Designing a nanobody against a Tepidibacter ComFB family protein

The target is a late competence development ComFB family protein from Tepidibacter.

Target sequence: MNELKNYMEDLVDIHLNKLLEEYKDVCKCNRCILDIKAMALNNLKPRYGVTQRGNLFIRIDESTNESNVKIISEIIKAIEKVSKNPHGGDE

Starting nanobody, numbered sequentially rather than by an antibody scheme: EVQLVESGGGLVQAGESLRLSCAASGSTSGIILMGWYRQPPGKQREGVAAIDNAGFIFYAESVKGRFAISKANAKNTVYLQMNSLRPEDTAVYYCKVFSLDADYWGQGTQVTVSS

Predicted structure:
């Protein structure tokens, strides 16, 4: 079975988990984590690929790749925004 | 607006060290991440290392263990200590600053590593 996947979600997960080790004062509840991921992803170019039977086929155009440093910067911006109004503003 | 002043490039032999510096001035209160990119001859520009205000550090795998990024206590100045240099490290090195309102690039400094 072929599945469509945005691998930028995986990249954001990897970098966010590392950043959170250093950000002790950031709320890590499920809502805040999802808000951070959503904000970061909305400011990054998607990296869609197609899987086949669990094997990955990525059609990579190097002109569309994001650098790891850019991904980290967008996550930090998202952390700053969410931290000013955590829990989706429900508090 | 942020202004960047880079220094420290040059020509060295393989195995030697260089230290790059980048000082940011102007509207620096919005800076969230400072780092270095490089563009080897005939290749795409790539991220090398970055450091943020909380002490988070990123290194590209190709430089891990050889390069060290740091910031001065006064902040707004980032350093890249490049040890055990190899000919493959030859590139134009660019300082890049990420701010909440915009990203800023340095002019680039040439690093050439001869065998």
């Amino acid at each position: 079975m072929n599945e469509l996947k945005n691998y930028m979600e995986d990249l954001v997960d990897i970098h966010l988990n590392k950043l959170l080790e250093e950000y002790k004062d950031v709320c890590k509840c499920n809502r805040c984590i999802l808000d951070i991921k959503a904000m970061a992803l909305n400011n990054l170019k998607p990296r869609y690929g197609v899987t086949q039977r669990g094997n990955l086929f990525i059609r990579i155009d190097e002109s569309t790749n994001e650098s790891n440093v850019k991904i980290i910067s967008e996550i930090i911006k998202a952390i700053e925004k969410v931290s000013k109004n955590p829990h989706g503003g429900d508090e | 607006e942020v202004q960047l002043v880079e220094s420290g490039g040059g020509l060295v032999q393989a195995g030697e060290s260089l230290r790059l510096s980048c000082a940011a001035s102007g509207s620096t209160s919005g800076i969230i991440l400072m780092g270095w990119y490089r563009q080897p001859p005939g290749k795409q520009r790539e991220g090398v290392a970055a450091i943020d205000n909380a002490g988070f550090i990123f290194y590209a795998e190709s430089v891990k263990g050889r390069f060290a990024i740091s910031k001065a206590n006064a902040k707004n100045t980032v350093y890249l200590q490049m040890n055990s240099l190899r000919p493959e490290d030859t590139a134009v090195y660019y300082c890049k600053v990420f701010s909440l309102d915009a990203d800023y690039w340095g002019q680039g400094t040439q690093v050439t590593v001869s065998s």

Every structure and outcome here comes from prediction, and no affinity has been measured.

Design 1. The I32V variant of the binder is predicted to gain affinity. In CDR1, valine keeps isoleucine's contacts with the target's helical residues I76 and K77, and the backbone of binder S99 gains a hydrogen bond to K77. Removing one carbon may let the binder settle closer to this helix. I32V is carried forward as the running best.

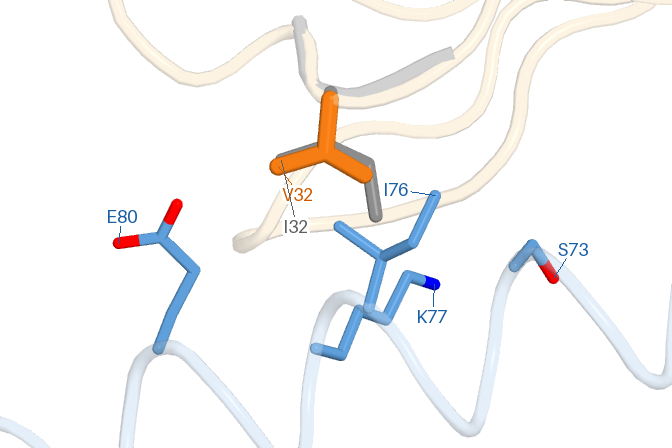
I32V with target S73, I76, K77 and E80, showing the old side chain in gray, the new one in orange and target residues in blue. The close-ups each come from a single predicted structure, whose polar contacts are dashed; the text follows the consensus of the predictions, so the two can differ.

Design 2. The sequence containing V32Q is predicted to bind the target far more loosely. Valine rests against target I76 and K77, whereas with glutamine the binder has no reliable placement. A longer, polar side chain probably suits this hydrophobic contact poorly, and valine stays.

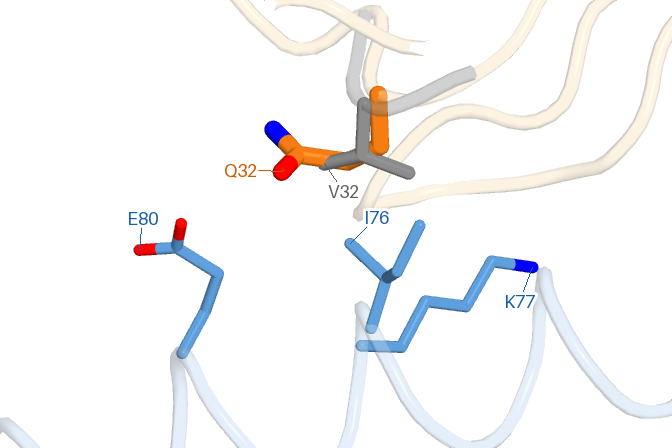
V32Q with target I76, K77 and E80.

Design 3. With D103Q in place, the modelled binder appears to underperform the running best by a wide margin. The CDR3 aspartate forms salt bridges with target K70 and K77, and the variant yields no trustworthy complex. Glutamine can make hydrogen bonds but is neutral, which suggests that the charge matters. D103 is retained.

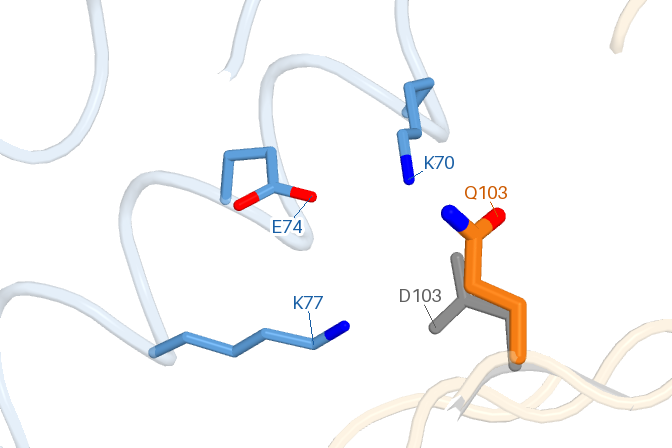
D103Q, overlaid on the earlier design's pose, with target K70, E74 and K77.

Design 4. If F98Y is tested, it is expected to come out far behind the running best. F98, in CDR3, lies against target V69, K70 and S73. Tyrosine adds only a hydroxyl, yet the binding position becomes uncertain. That hydroxyl may lack room or a hydrogen-bonding partner, so phenylalanine remains.

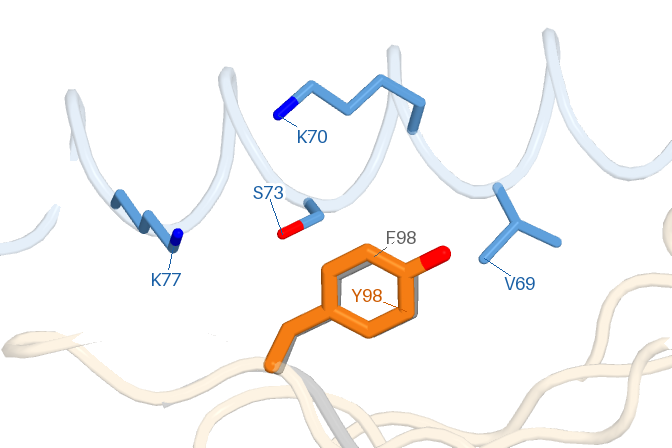
F98Y with target V69, K70, S73 and K77.

Design 5. If you make F58Y in this binder, predicted binding to the target goes up. The CDR2 ring still contacts target N68, V69 and I72, and tyrosine adds a hydrogen bond to N68. This is the same chemical change as in design 4, but here the hydroxyl has a polar partner within reach, which likely explains the gain. The running best becomes I32V+F58Y.

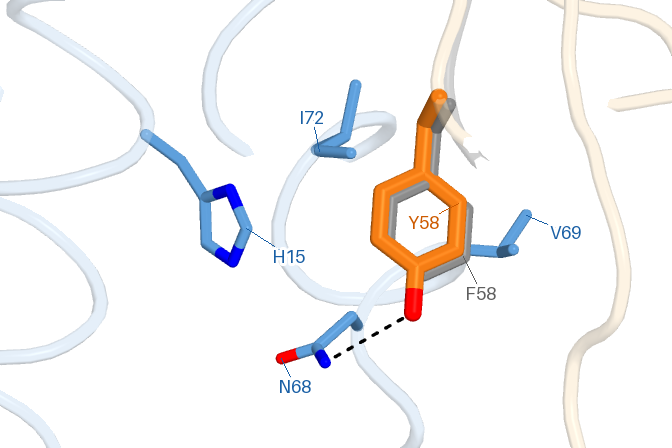
F58Y with target H15, N68, V69 and I72.

Design 6. V32D, within the binder's CDR1, strongly disfavors computed binding to the target. Valine's contacts with target I76 and K77 give way to a complex that cannot be placed with confidence. Aspartate might seem a natural partner for K77, but putting a charge against hydrophobic I76 probably costs more than any pairing repays. V32 is kept.

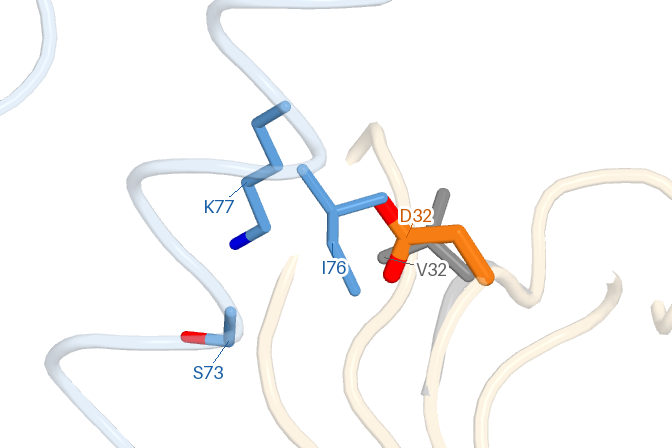
V32D, overlaid on the earlier design's pose, with target S73, I76 and K77.

Design 7. The L33F variant is predicted to lose much of its affinity. Leucine, in CDR1, fits against target I72, S73 and I76, while phenylalanine finds no consistent contact. The binder shifts, separating its V32 from target K77 and its A54 from target Y23. The rigid ring is presumably too bulky for this spot, and leucine stays.

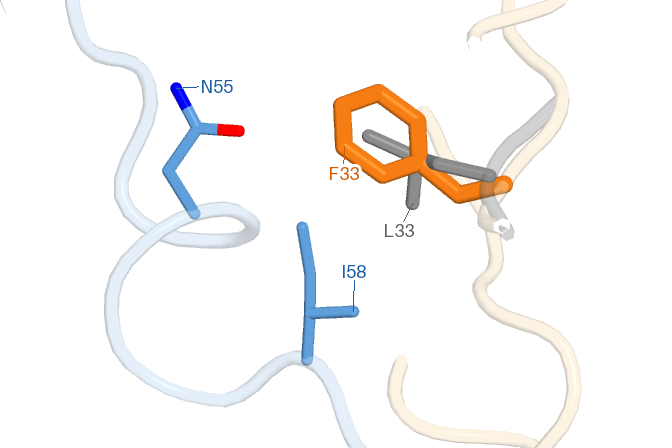
L33F, with the old binder overlaid on the new pose, and target N55 and I58.

Design 8. The sequence containing V32F is expected to bind far more loosely. Phenylalanine keeps valine's contacts with target I76 and K77 and also reaches S73, but binder L100 loses its contact with K77. The larger side chain may hold CDR3 away from the helix, so touching more residues need not mean a better fit. The running best keeps valine.

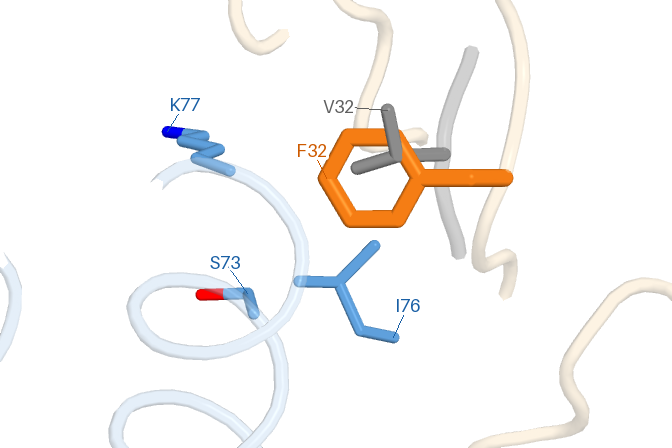
V32F with target S73, I76 and K77.

Design 9. With F98V in place, the binder is predicted to fall well short of the running best. Valine meets target K77 instead of V69, K70 and S73, and the whole binder moves. Binder V32 trades target I76 and K77 for E80, binder L33 loses target I72, and binder Y58 picks up target L19 and I76. Valine seems too small to hold the original arrangement, and F98 is retained.

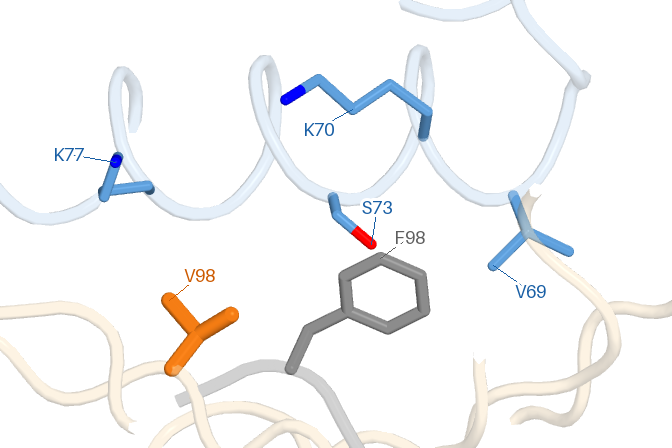
F98V with target V69, K70, S73 and K77.

Design 10. If D52A is tested, the prediction is that it comes out about level with the running best. The CDR2 aspartate hydrogen bonds to target Y23 and contacts both Y23 and I76, whereas alanine only grazes them. The lost contacts do not explain the even result, though the hydrogen bond may barely repay the cost of removing water from a charged group. With no gain, D52 stays.

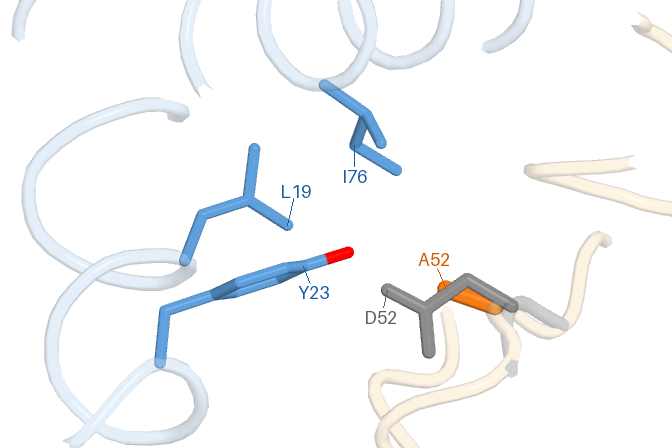
D52A with target L19, Y23 and I76.

Design 11. If you make D103S, predicted binding goes down sharply. Serine cannot replace aspartate's salt bridges to target K70 and K77, and no dependable binding position emerges. Since a small polar residue fares as poorly as the longer glutamine, missing charge is a likelier cause than size. Aspartate is kept.

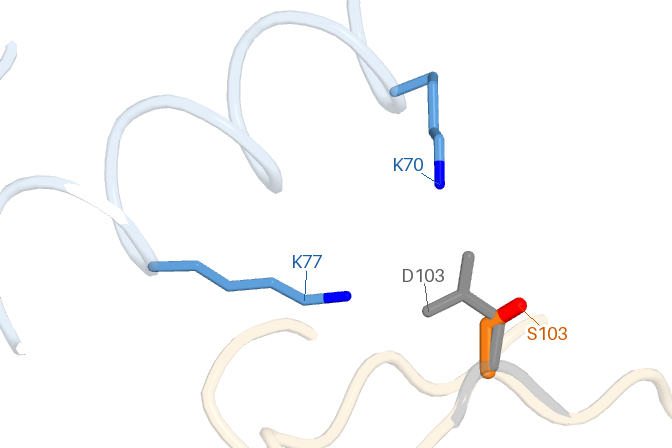
D103S, overlaid on the earlier design's pose, with target K70 and K77.

Design 12. Y58G, in the binder's CDR2, strongly disfavors modelled binding. Glycine removes both the hydrogen bond to target N68 and the ring that covers N68, V69 and I72, leaving the complex poorly defined. Phenylalanine supports this interface without a hydroxyl, so the missing ring is probably the larger loss, perhaps compounded by a more flexible backbone. Y58 remains.

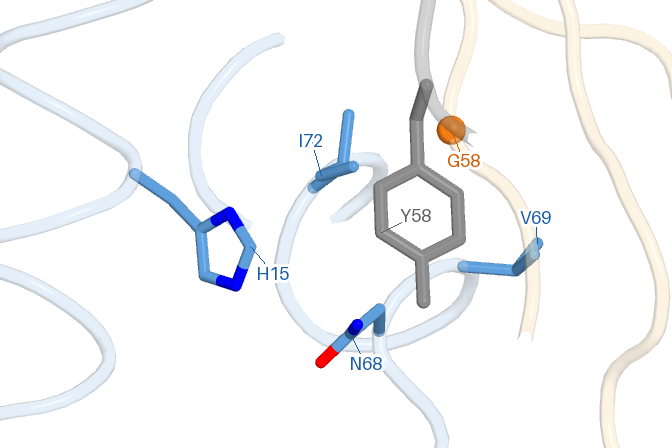
Y58G with target H15, N68, V69 and I72.

Design 13. The D103Y variant is predicted to lose affinity. The salt bridges to target K70 and K77 disappear and the binder adopts a different orientation, with tyrosine hydrogen bonding to target H15 and leaning on K18 and L19. These contacts belong to another binding mode and apparently fail to make up for the lost charge pairing. D103 again stays.

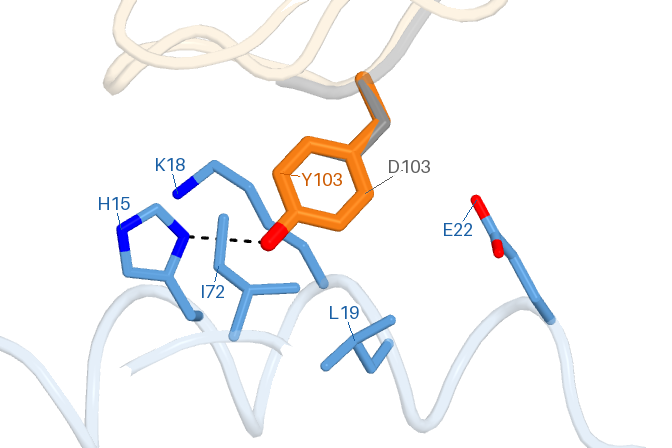
D103Y, with the old binder overlaid on the new pose, and target H15, K18, L19, E22 and I72.

Design 14. The sequence containing A54R is predicted to bind the target more tightly. Alanine, in CDR2, touches Y23 in a target loop. Arginine preserves that contact and extends to form a salt bridge with target D25. Its long chain and charged tip seem well matched to an aromatic residue with an acid nearby. The running best becomes I32V+A54R+F58Y.

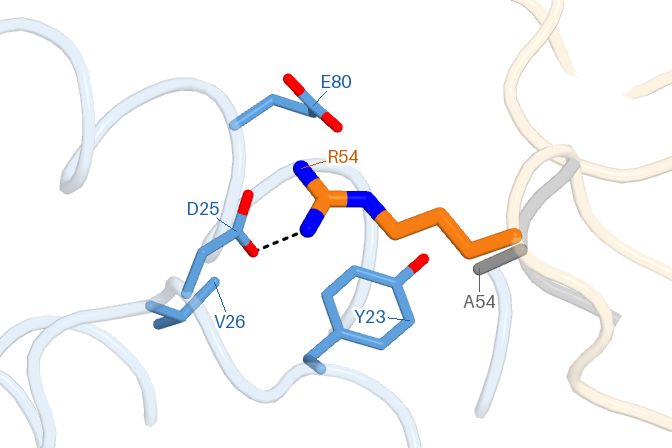
A54R with target Y23, D25, V26 and E80.

Design 15. With R54L in place, the modelled binder appears to underperform the running best considerably. Leucine still touches target Y23 but cannot pair with D25. Three other contacts also go: binder L33 with target I72, binder D52 with target I76, and binder F56 with target K18. Alanine is tolerated without a salt bridge, so leucine's branched bulk may be disturbing the fit as well. R54 is retained.

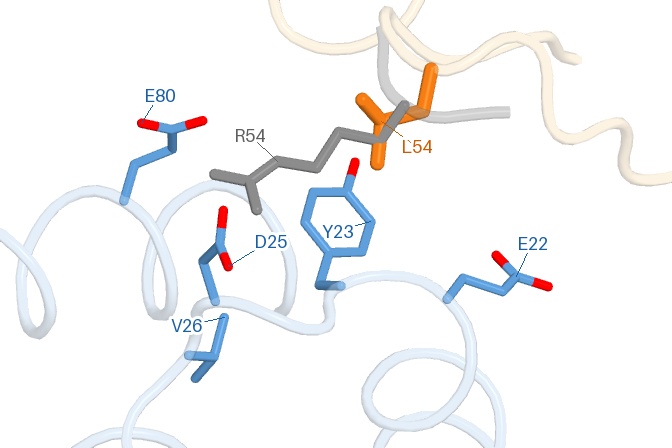
R54L with target E22, Y23, D25, V26 and E80.

Design 16. If F98L is tested, it is expected to come out behind the running best. Leucine keeps target S73 and reaches K77, but gives up V69 and K70 as the binder shifts. Binder V32, L33 and Y37 lose target I76, I72 and V69, respectively. New contacts form from binder V32 and R54 to target E80, the latter a salt bridge, and from binder F56 to target Y23, but they seem not to compensate. Hydrophobicity without the flat ring appears insufficient, and F98 stays.

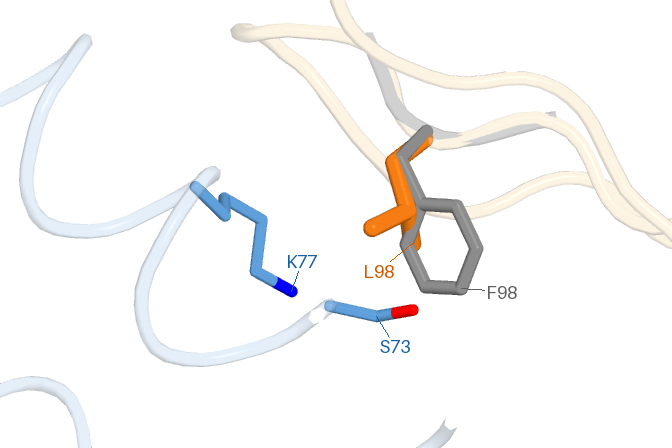
F98L, with the old binder overlaid on the new pose, and target S73 and K77.

The best design overall is I32V+A54R+F58Y. Its predicted binding is far better than that of the starting nanobody, although its modelled interface carries only moderate confidence.

Final sequence: EVQLVESGGGLVQAGESLRLSCAASGSTSGIVLMGWYRQPPGKQREGVAAIDNRGFIYYAESVKGRFAISKANAKNTVYLQMNSLRPEDTAVYYCKVFSLDADYWGQGTQVTVSS

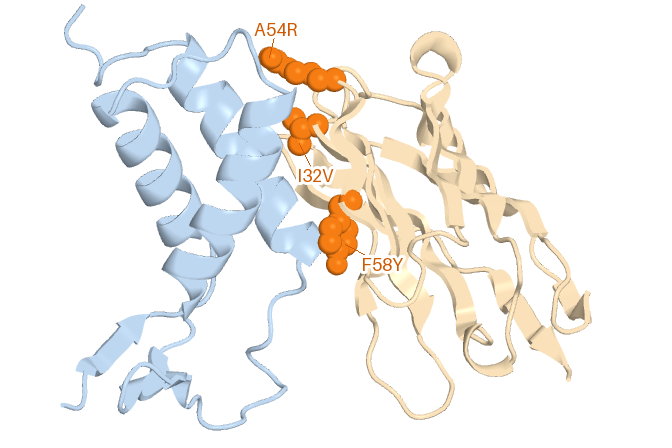
The whole final complex, with the target in pale blue, the binder in pale orange and the side chains that differ from the start as orange spheres.

The predictions favor a binder that closely covers the target's helical face from N68 to K77. That calls for a small hydrophobic valine at binder position 32, leucine at 33 and an unsubstituted phenyl ring at 98. Position 58 favors an aromatic ring, with tyrosine preferred because its hydroxyl can apparently reach target N68.

Around this core, the predictions favor complementary charges: aspartate at binder position 103 for target K70 and K77, despite the nearby like charge of target E74, and arginine at 54 for target D25. Binder D52 can become alanine with little predicted effect. Binder F56 lies against target K18, L19, E22 and I72, while framework Y37 and CDR2 A50 meet target V69, and Y37 also hydrogen bonds to target S67. Binder S99 and L100 contact target K77. These five positions are never varied, so their preferences remain unknown.

The binder substitutions that the predictions disfavor are polar, charged or bulky residues at 32, phenylalanine at 33, leucine at 54, removal of the ring at 58, a hydroxyl or an aliphatic replacement at 98, and loss of the negative charge at 103.